# Mutating a minibinder against a Vibrio YqcC-like domain-containing protein

Target sequence, possibly one domain of the full protein: MKLLLVELRELLKKHALWQAHAPTASAMSSEQPFSVDTLEPHEWLQWVFIQRIESMIELGQPLPKGFEIAPYFEEVWKLSPEYQEIILVLKKMDGSAK

Starting binder, 73 residues: SEEEEKRIRELAKIFKERGLLILYIAAGYYNFTGDAEVVLKFVEKQDASKYSEEDKKLREEFKELLAELAKEQ

Modelled complex:
Amino acid sequence: MKLLLVELRELLKKHALWQAHAPTASAMSSEQPFSVDTLEPHEWLQWVFIQRIESMIELGQPLPKGFEIAPYFEEVWKLSPEYQEIILVLKKMDGSAK
Amino acid sequence: SEEEEKRIRELAKIFKERGLLILYIAAGYYNFTGDAEVVLKFVEKQDASKYSEEDKKLREEFKELLAELAKEQ
């Protein structure tokens, strides 16, 4: 998982999707799956998914069992072939959660 | 319960196999967050009028499991 998180971070930077500053507290308070009403897909990935997984690893907590996030990104980025390499890393992360 | 969570993982596979993309995405998100109430409300808002009768039954089973899990939380 740690190496996949490094690769994911590097790919987000490569595609100019990595942000220096967090979204607003309002945007981070969404009650919708993937924060679809307040966050772009890459923002949810950086500020929700990566943050949570890194925190769980740091605290020695078991990762969620059987999670799958790649299908969401396959849908929202279906017209963005340049992001396919990011989706492939997400698929590897989903596979390791089984 | 563990049995309910196991059934949700089984349903996710069925949703994928049947091409029920929205339900598949919702189940995958639930397995990441455990937010049963959030996912239940999302699934309830989605239009299912064009689903087959079999797919509507699967959707209702998913919603029932999420409702039970929300009570446990």

The site on this YqcC-like protein combines helices and loops. Binder helix 2 sets Phe32 in a largely hydrophobic pocket formed by target Trp44, Phe49, Arg52, Ile53, Pro64 and Phe67, and lays Ile25 and Tyr29 against target Phe34. Binder helix 3 covers the target loop from Glu31 to Pro33, while helix 1 approaches target Lys65.

None of these binders has been made or assayed; all structures and binding effects are predictions. Each step mutates the template, meaning the best design so far.

## Step 1: Threonine in place of Lys45

This helix 3 mutation leaves predicted binding about the same. The lysine only grazes target Gln32 and threonine makes no lasting contact, so little seems at stake. The starting design remains the template.

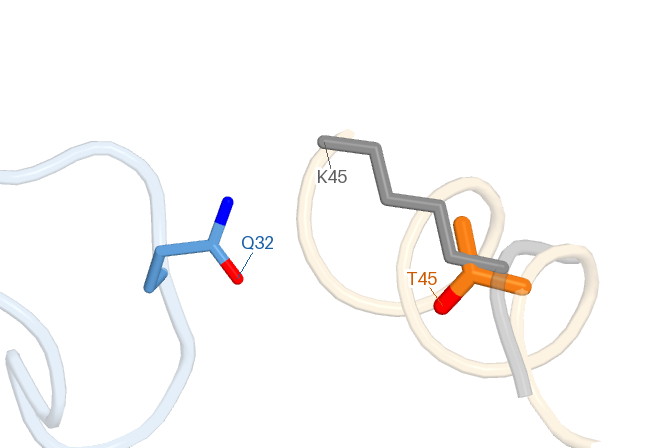
Threonine (orange, new) in place of Lys45 (gray, old), with target Gln32 in blue. Dashes in these pictures mark polar contacts in a single prediction; a bond that most other predictions lack is treated as absent in the text.

## Step 2: Leucine in place of Tyr29, glutamine in place of Val38

The pair is predicted to weaken binding greatly and is dropped. In the template, Tyr29 lies against target Pro33, Phe34 and Trp44, and Val38 covers target Glu31 to Pro33. The variant cannot be placed reliably, and neither mutation can be blamed individually.

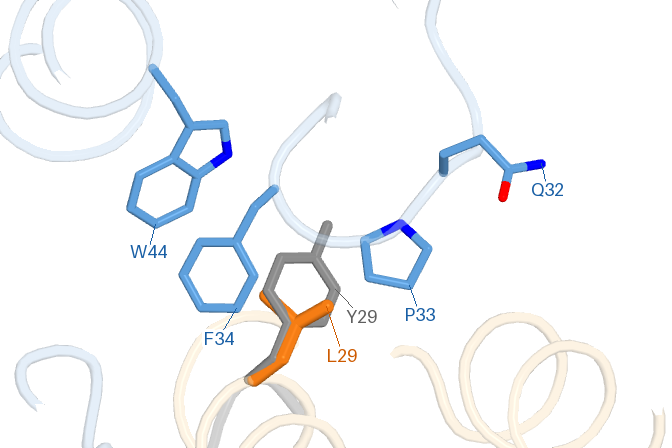
Leucine in place of Tyr29, with target Pro33, Phe34 and Trp44.

## Step 3: Lysine in place of Ile25, tryptophan in place of Phe32

This is a far poorer predicted binder, with no dependable pose, and the template stands. Lysine brings charge to where Ile25 meets target Phe34, Pro71 and Tyr72, while tryptophan may overfill the pocket holding binder Phe32. Either could be responsible.

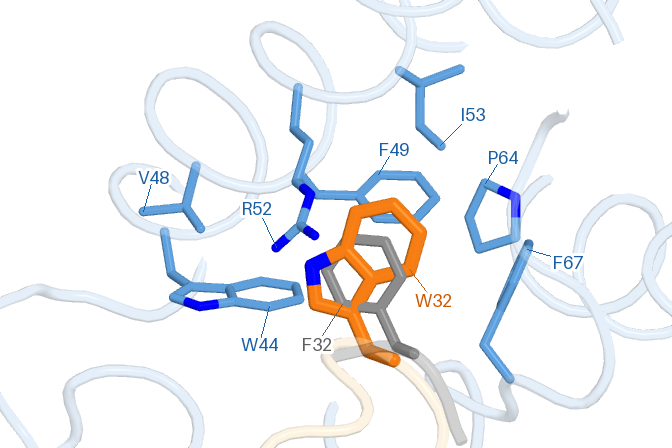
Tryptophan in place of Phe32, with target Trp44, Phe49, Arg52 and Phe67.

## Step 4: Leucine in place of Tyr29, asparagine in place of Phe32, lysine in place of Val38

Predicted binding weakens sharply, and nothing is kept. The variant's position on the target is uncertain. Polar side chains replace hydrophobic ones at both the pocket and the target's Pro33 loop, plausibly making those surfaces costlier to bury.

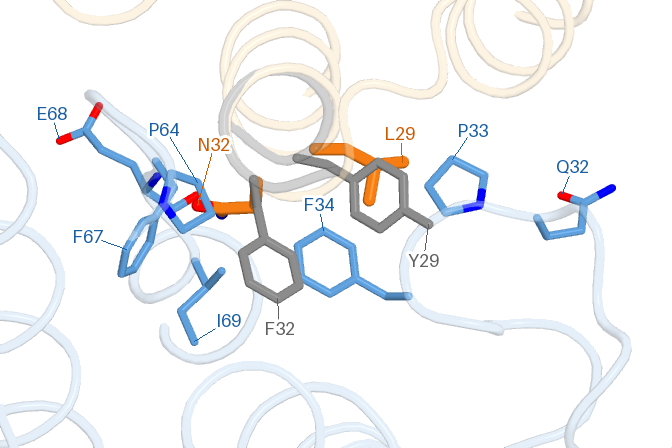
Asparagine in place of Phe32 and leucine in place of Tyr29, overlaid on the template's pose, with target Pro33, Phe34 and Phe67.

## Step 5: Glutamine in place of Arg9

The mutation is predicted to weaken binding, so Arg9 stays in helix 1. Arginine rests against target Lys65 despite their shared positive charge, whereas glutamine only brushes that residue and neighboring Gly66. The lost packing may outweigh any relief from repulsion.

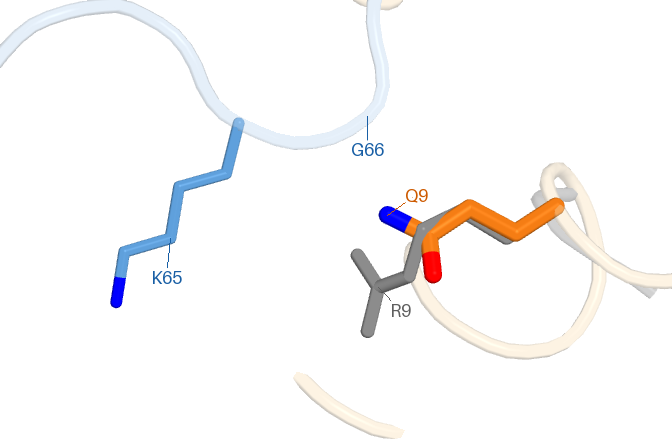
Glutamine in place of Arg9, with target Lys65 and Gly66.

## Step 6: Methionine in place of Phe32, valine in place of Thr33

These helix 2 mutations give a much poorer predicted binder and are discarded. No trustworthy pose emerges. Since Thr33 hardly reaches target Arg52, suspicion falls on exchanging the pocket's rigid ring for a flexible chain, though that change is not isolated.

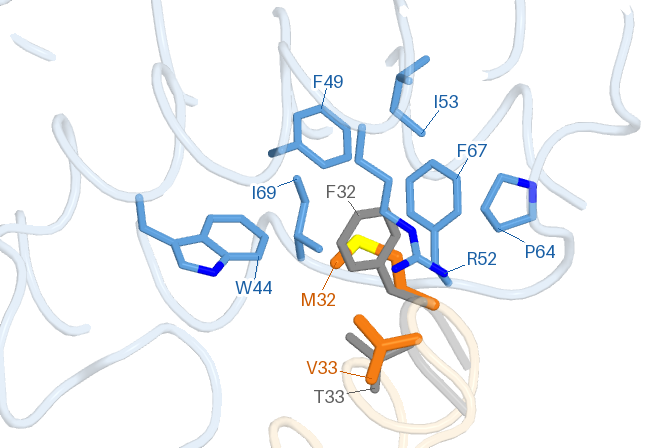
Methionine in place of Phe32 and valine in place of Thr33, with target Trp44, Phe49 and Arg52.

## Step 7: Lysine in place of Glu4, glycine in place of Asn31, lysine in place of Val38

Together these are predicted to weaken binding, and the template is unchanged. Glycine gives up Asn31's hydrogen bond to the target Gly66 backbone and most of its packing there. Lys38 gains a salt bridge to target Glu31 but leaves target Gln32 and Pro33. Either loss could matter; binder position 4 stays off the interface.

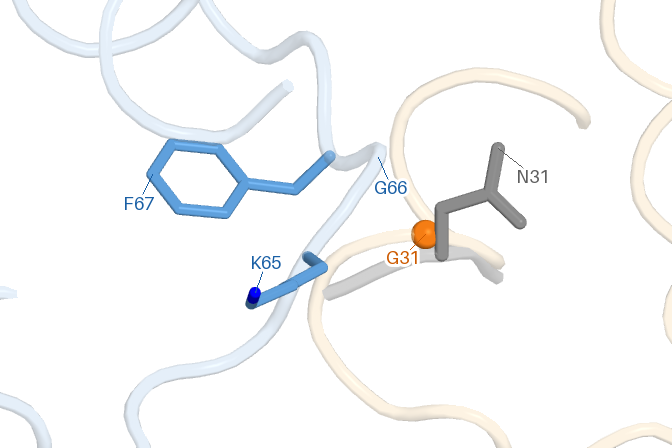
Glycine in place of Asn31, with target Lys65, Gly66 and Phe67.

## Step 8: Proline in place of Arg9, leucine in place of Ile25, tryptophan in place of Phe42

The result is a far poorer predicted binder and is set aside. Without a reliable pose, explanations are tentative: proline may distort helix 1, leucine may fit target Phe34, Pro71 and Tyr72 less well, and tryptophan may crowd target Pro33.

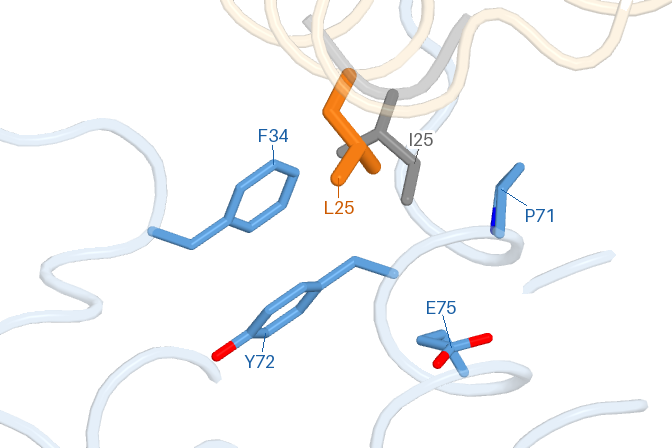
Leucine in place of Ile25, with target Phe34, Pro71 and Tyr72.

## Step 9: Histidine in place of Leu21, phenylalanine in place of Asn31, glutamate in place of Phe32

These mutations are predicted to weaken binding severely and are not kept. The template's Leu21 touches target Glu75, but the new contacts cannot be read with confidence. A carboxylate facing the hydrophobic pocket is a plausible cause, although the other mutations may contribute.

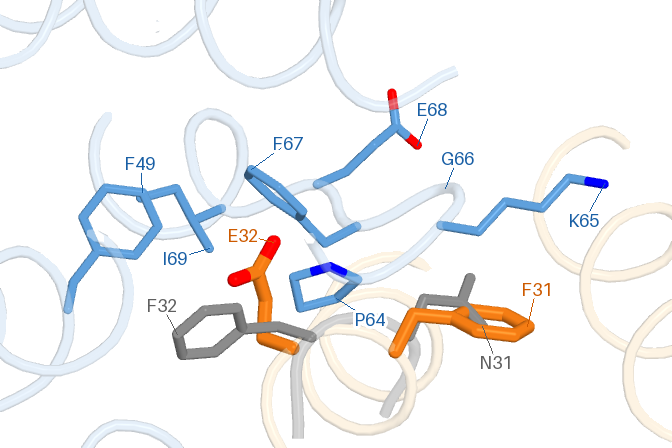
Glutamate in place of Phe32 and phenylalanine in place of Asn31, overlaid on the template's pose, with target Phe49, Gly66 and Phe67.

## Step 10: Lysine in place of Ala12, serine in place of Glu64

The pair is predicted to strengthen binding, and both enter the template. Where alanine makes no steady contact, Lys12 reaches from helix 1 to hydrogen-bond with the target Gly66 backbone and form a salt bridge with target Glu68. Binder Phe32 loses touch with target Pro64. Binder position 64, in helix 4, stays off the interface, making lysine the likelier, though unproven, contributor.

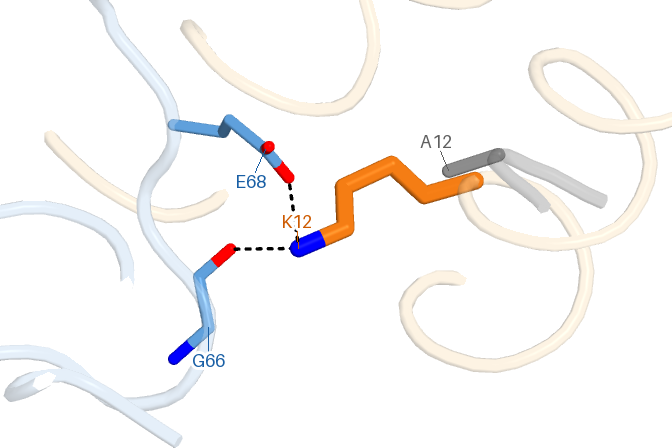
Lysine in place of Ala12, with target Gly66 and Glu68.

## Step 11: Valine in place of Asn31

Predicted binding is far weaker, so Asn31 stays. Valine still contacts target Gly66 and Phe67, but the side-chain hydrogen bond disappears, as does the backbone hydrogen bond between binder Gly28 and target Glu68. Valine branches close to the backbone and may hold helix 2 away from this loop.

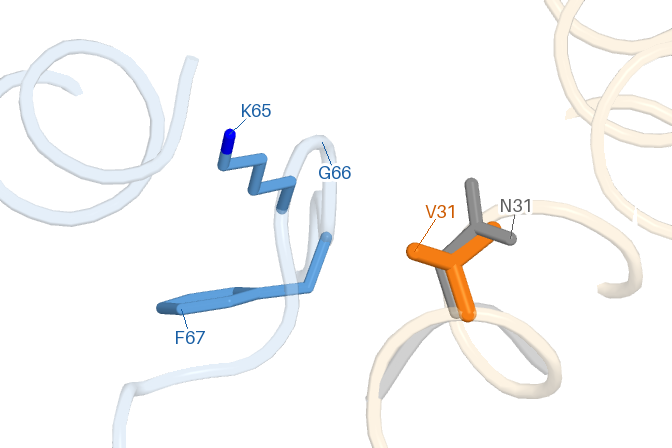
Valine in place of Asn31, with target Lys65, Gly66 and Phe67.

## Step 12: Arginine in place of Tyr24

This is a better predicted binder and becomes the template. Tyrosine's hydrogen bond from helix 2 to target Glu68 gives way to a salt bridge, while contact with target Pro71 persists. Arginine seems to suit both, offering charge to the carboxylate and a hydrocarbon stem to the proline.

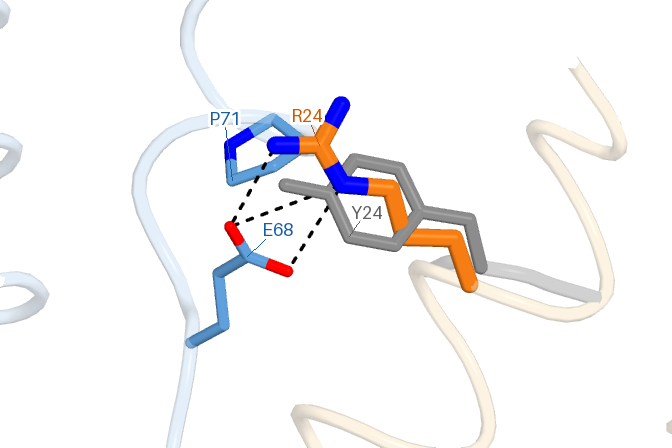
Arginine in place of Tyr24, with target Glu68 and Pro71.

## Step 13: Leucine in place of Arg9, isoleucine in place of Phe32

Binding is predicted to weaken greatly, and both mutations are dropped. The variant finds no convincing pose. Isoleucine is hydrophobic but may fill the pocket less fully than a flat ring; losing Arg9's contact with target Lys65 could add to the cost.

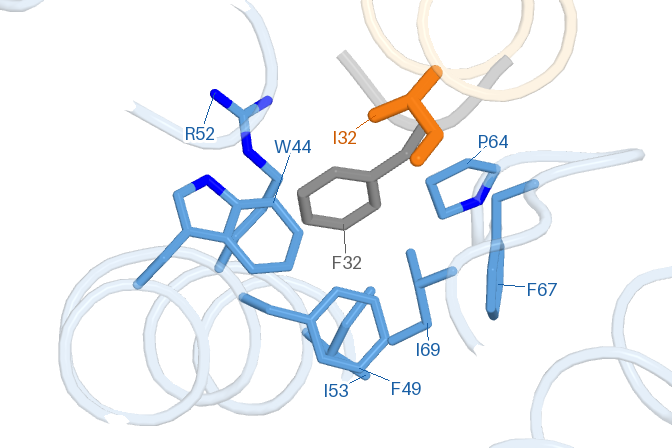
Isoleucine in place of Phe32, with target Trp44, Phe49, Ile53 and Phe67.

## Step 14: Arginine in place of Lys41

Predicted binding is essentially unchanged, and the template keeps lysine. Arginine extends from helix 3 to form a salt bridge with target Glu31, where lysine has no steady partner. Such a bridge may barely repay the cost of displacing water.

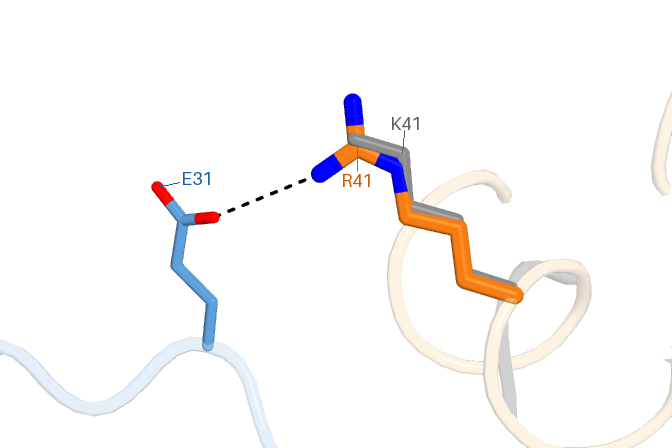
Arginine in place of Lys41, with target Glu31.

## Step 15: Tryptophan in place of Asn31

The variant is a poorer predicted binder and is not retained. Tryptophan lies against target Gly66 and Phe67 without asparagine's hydrogen bond. Binder Leu21 regains contact with target Glu75, but Arg9 leaves target Lys65 and Lys12 loses its bridge to target Glu68, suggesting that the bulky ring displaces helix 1.

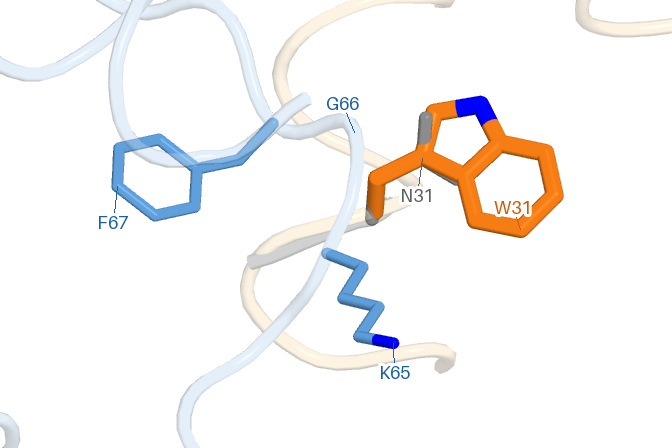
Tryptophan in place of Asn31, with target Lys65, Gly66 and Phe67.

## Step 16: Methionine in place of Ala26, leucine in place of Asn31, arginine in place of Lys41

The combination is predicted to strengthen binding, and all three join the template. Met26 adds packing from helix 2 onto target Pro33, Leu31 keeps contact with target Gly66 and Phe67 without the hydrogen bond, and Arg41 pairs with target Glu31. Binder Arg9's charge also no longer sits close to target Lys65. Since Arg41 alone is neutral, the gain probably involves Met26, Leu31 or both.

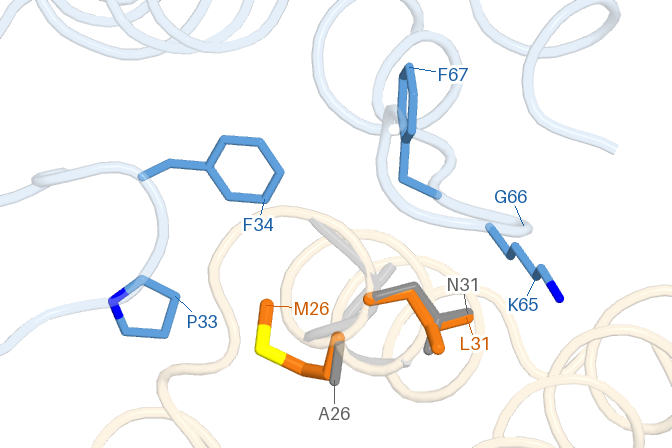
Leucine in place of Asn31 and methionine in place of Ala26, with target Pro33, Phe34, Gly66 and Phe67.

## Step 17: Glutamine in place of Arg9, methionine in place of Val38

Predicted binding holds about level, so the template stands. Gln9 only skims target Lys65, while Met38 covers the same loop as valine. Binder Met26 gains contact with target Phe34, and Arg41 loses its salt bridge. Gains and losses may cancel.

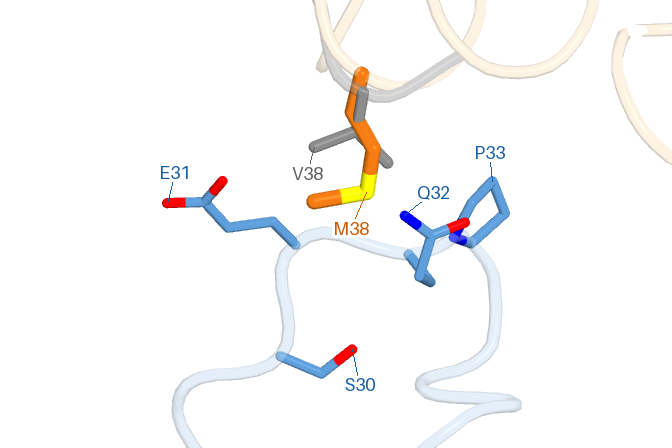
Methionine in place of Val38, with target Glu31, Gln32 and Pro33.

## Step 18: Valine in place of Lys12, isoleucine in place of Val39

These are predicted to weaken binding and are discarded. Val12 still touches target Glu68 but cannot make lysine's hydrogen bond to target Gly66, and binder Arg9 leaves target Lys65. A new hydrogen bond from binder Tyr29 to the target Phe34 backbone apparently fails to compensate. Position 39, in helix 3, makes no steady contact either way.

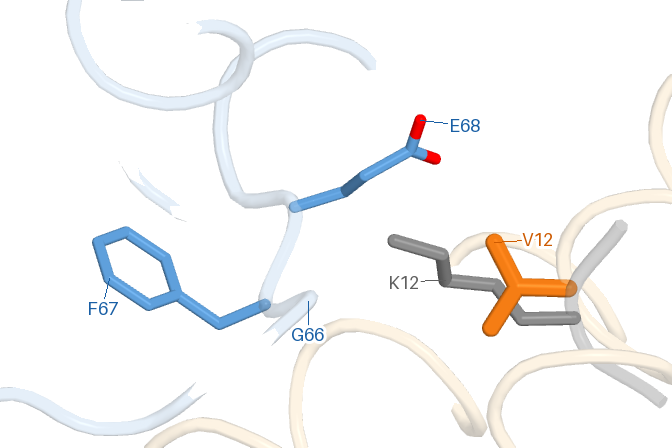
Valine in place of Lys12, with target Gly66, Phe67 and Glu68.

## Step 19: Arginine in place of Glu2, glycine in place of Tyr29

The variant is a comparable predicted binder, and the template stays. Arg2 loses glutamate's faint contact with target Lys65. Glycine forfeits tyrosine's packing against target Pro33, Phe34 and Trp44, while binder Phe32 regains target Pro64. The contacts do not explain why losing the ring costs so little.

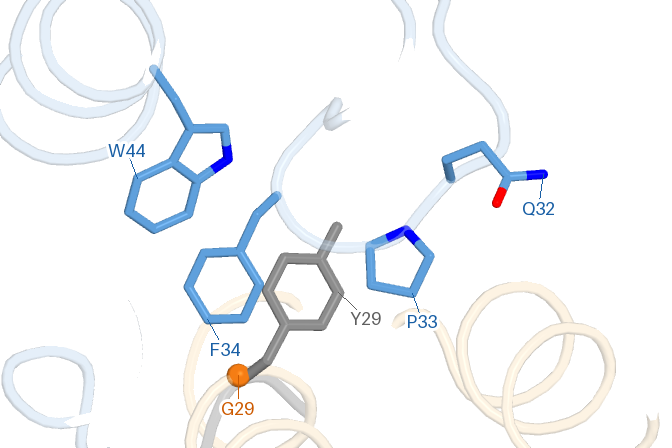
Glycine in place of Tyr29, with target Pro33, Phe34 and Trp44.

## The resulting design

The best design comes from step 16 and is a far better predicted binder than the start, with a confidently modelled interface. It carries Lys12, Arg24, Met26, Leu31, Arg41 and Ser64.

Final sequence: SEEEEKRIRELKKIFKERGLLILRIMAGYYLFTGDAEVVLRFVEKQDASKYSEEDKKLREEFKSLLAELAKEQ

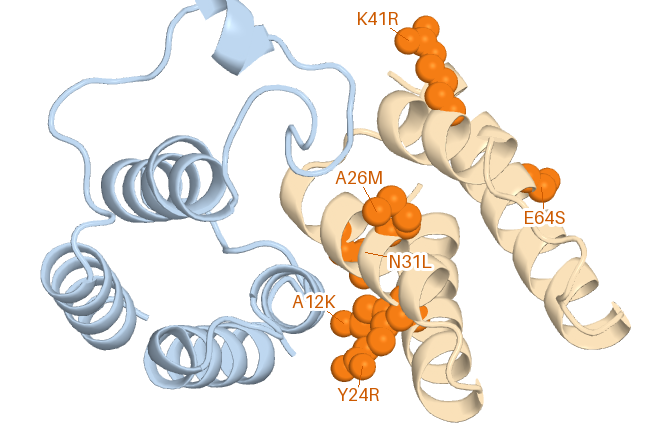
The final complex, with the target pale blue, the binder pale orange and the mutated side chains as orange spheres.

## What this target wants

The predictions favor phenylalanine at binder position 32, in the pocket lined by target Trp44, Phe49 and Phe67, and isoleucine at 25. Every variant replacing either fares far worse, though always alongside other mutations.

Around target Gly66 and Glu68, they favor long, positive side chains, lysine at 12 and arginine at 24, together with binder Gly28's backbone hydrogen bond. Position 31 accepts asparagine or leucine, which are similar in shape; valine and tryptophan are best avoided, and possibly glycine. Arg9's packing appears useful despite its charge.

At the target's Pro33 loop, the favored design offers hydrophobic Met26, Val38 and Phe42. Binder Tyr29 looks less essential than its contacts suggest, and a salt bridge to target Glu31 alone brings no clear predicted gain.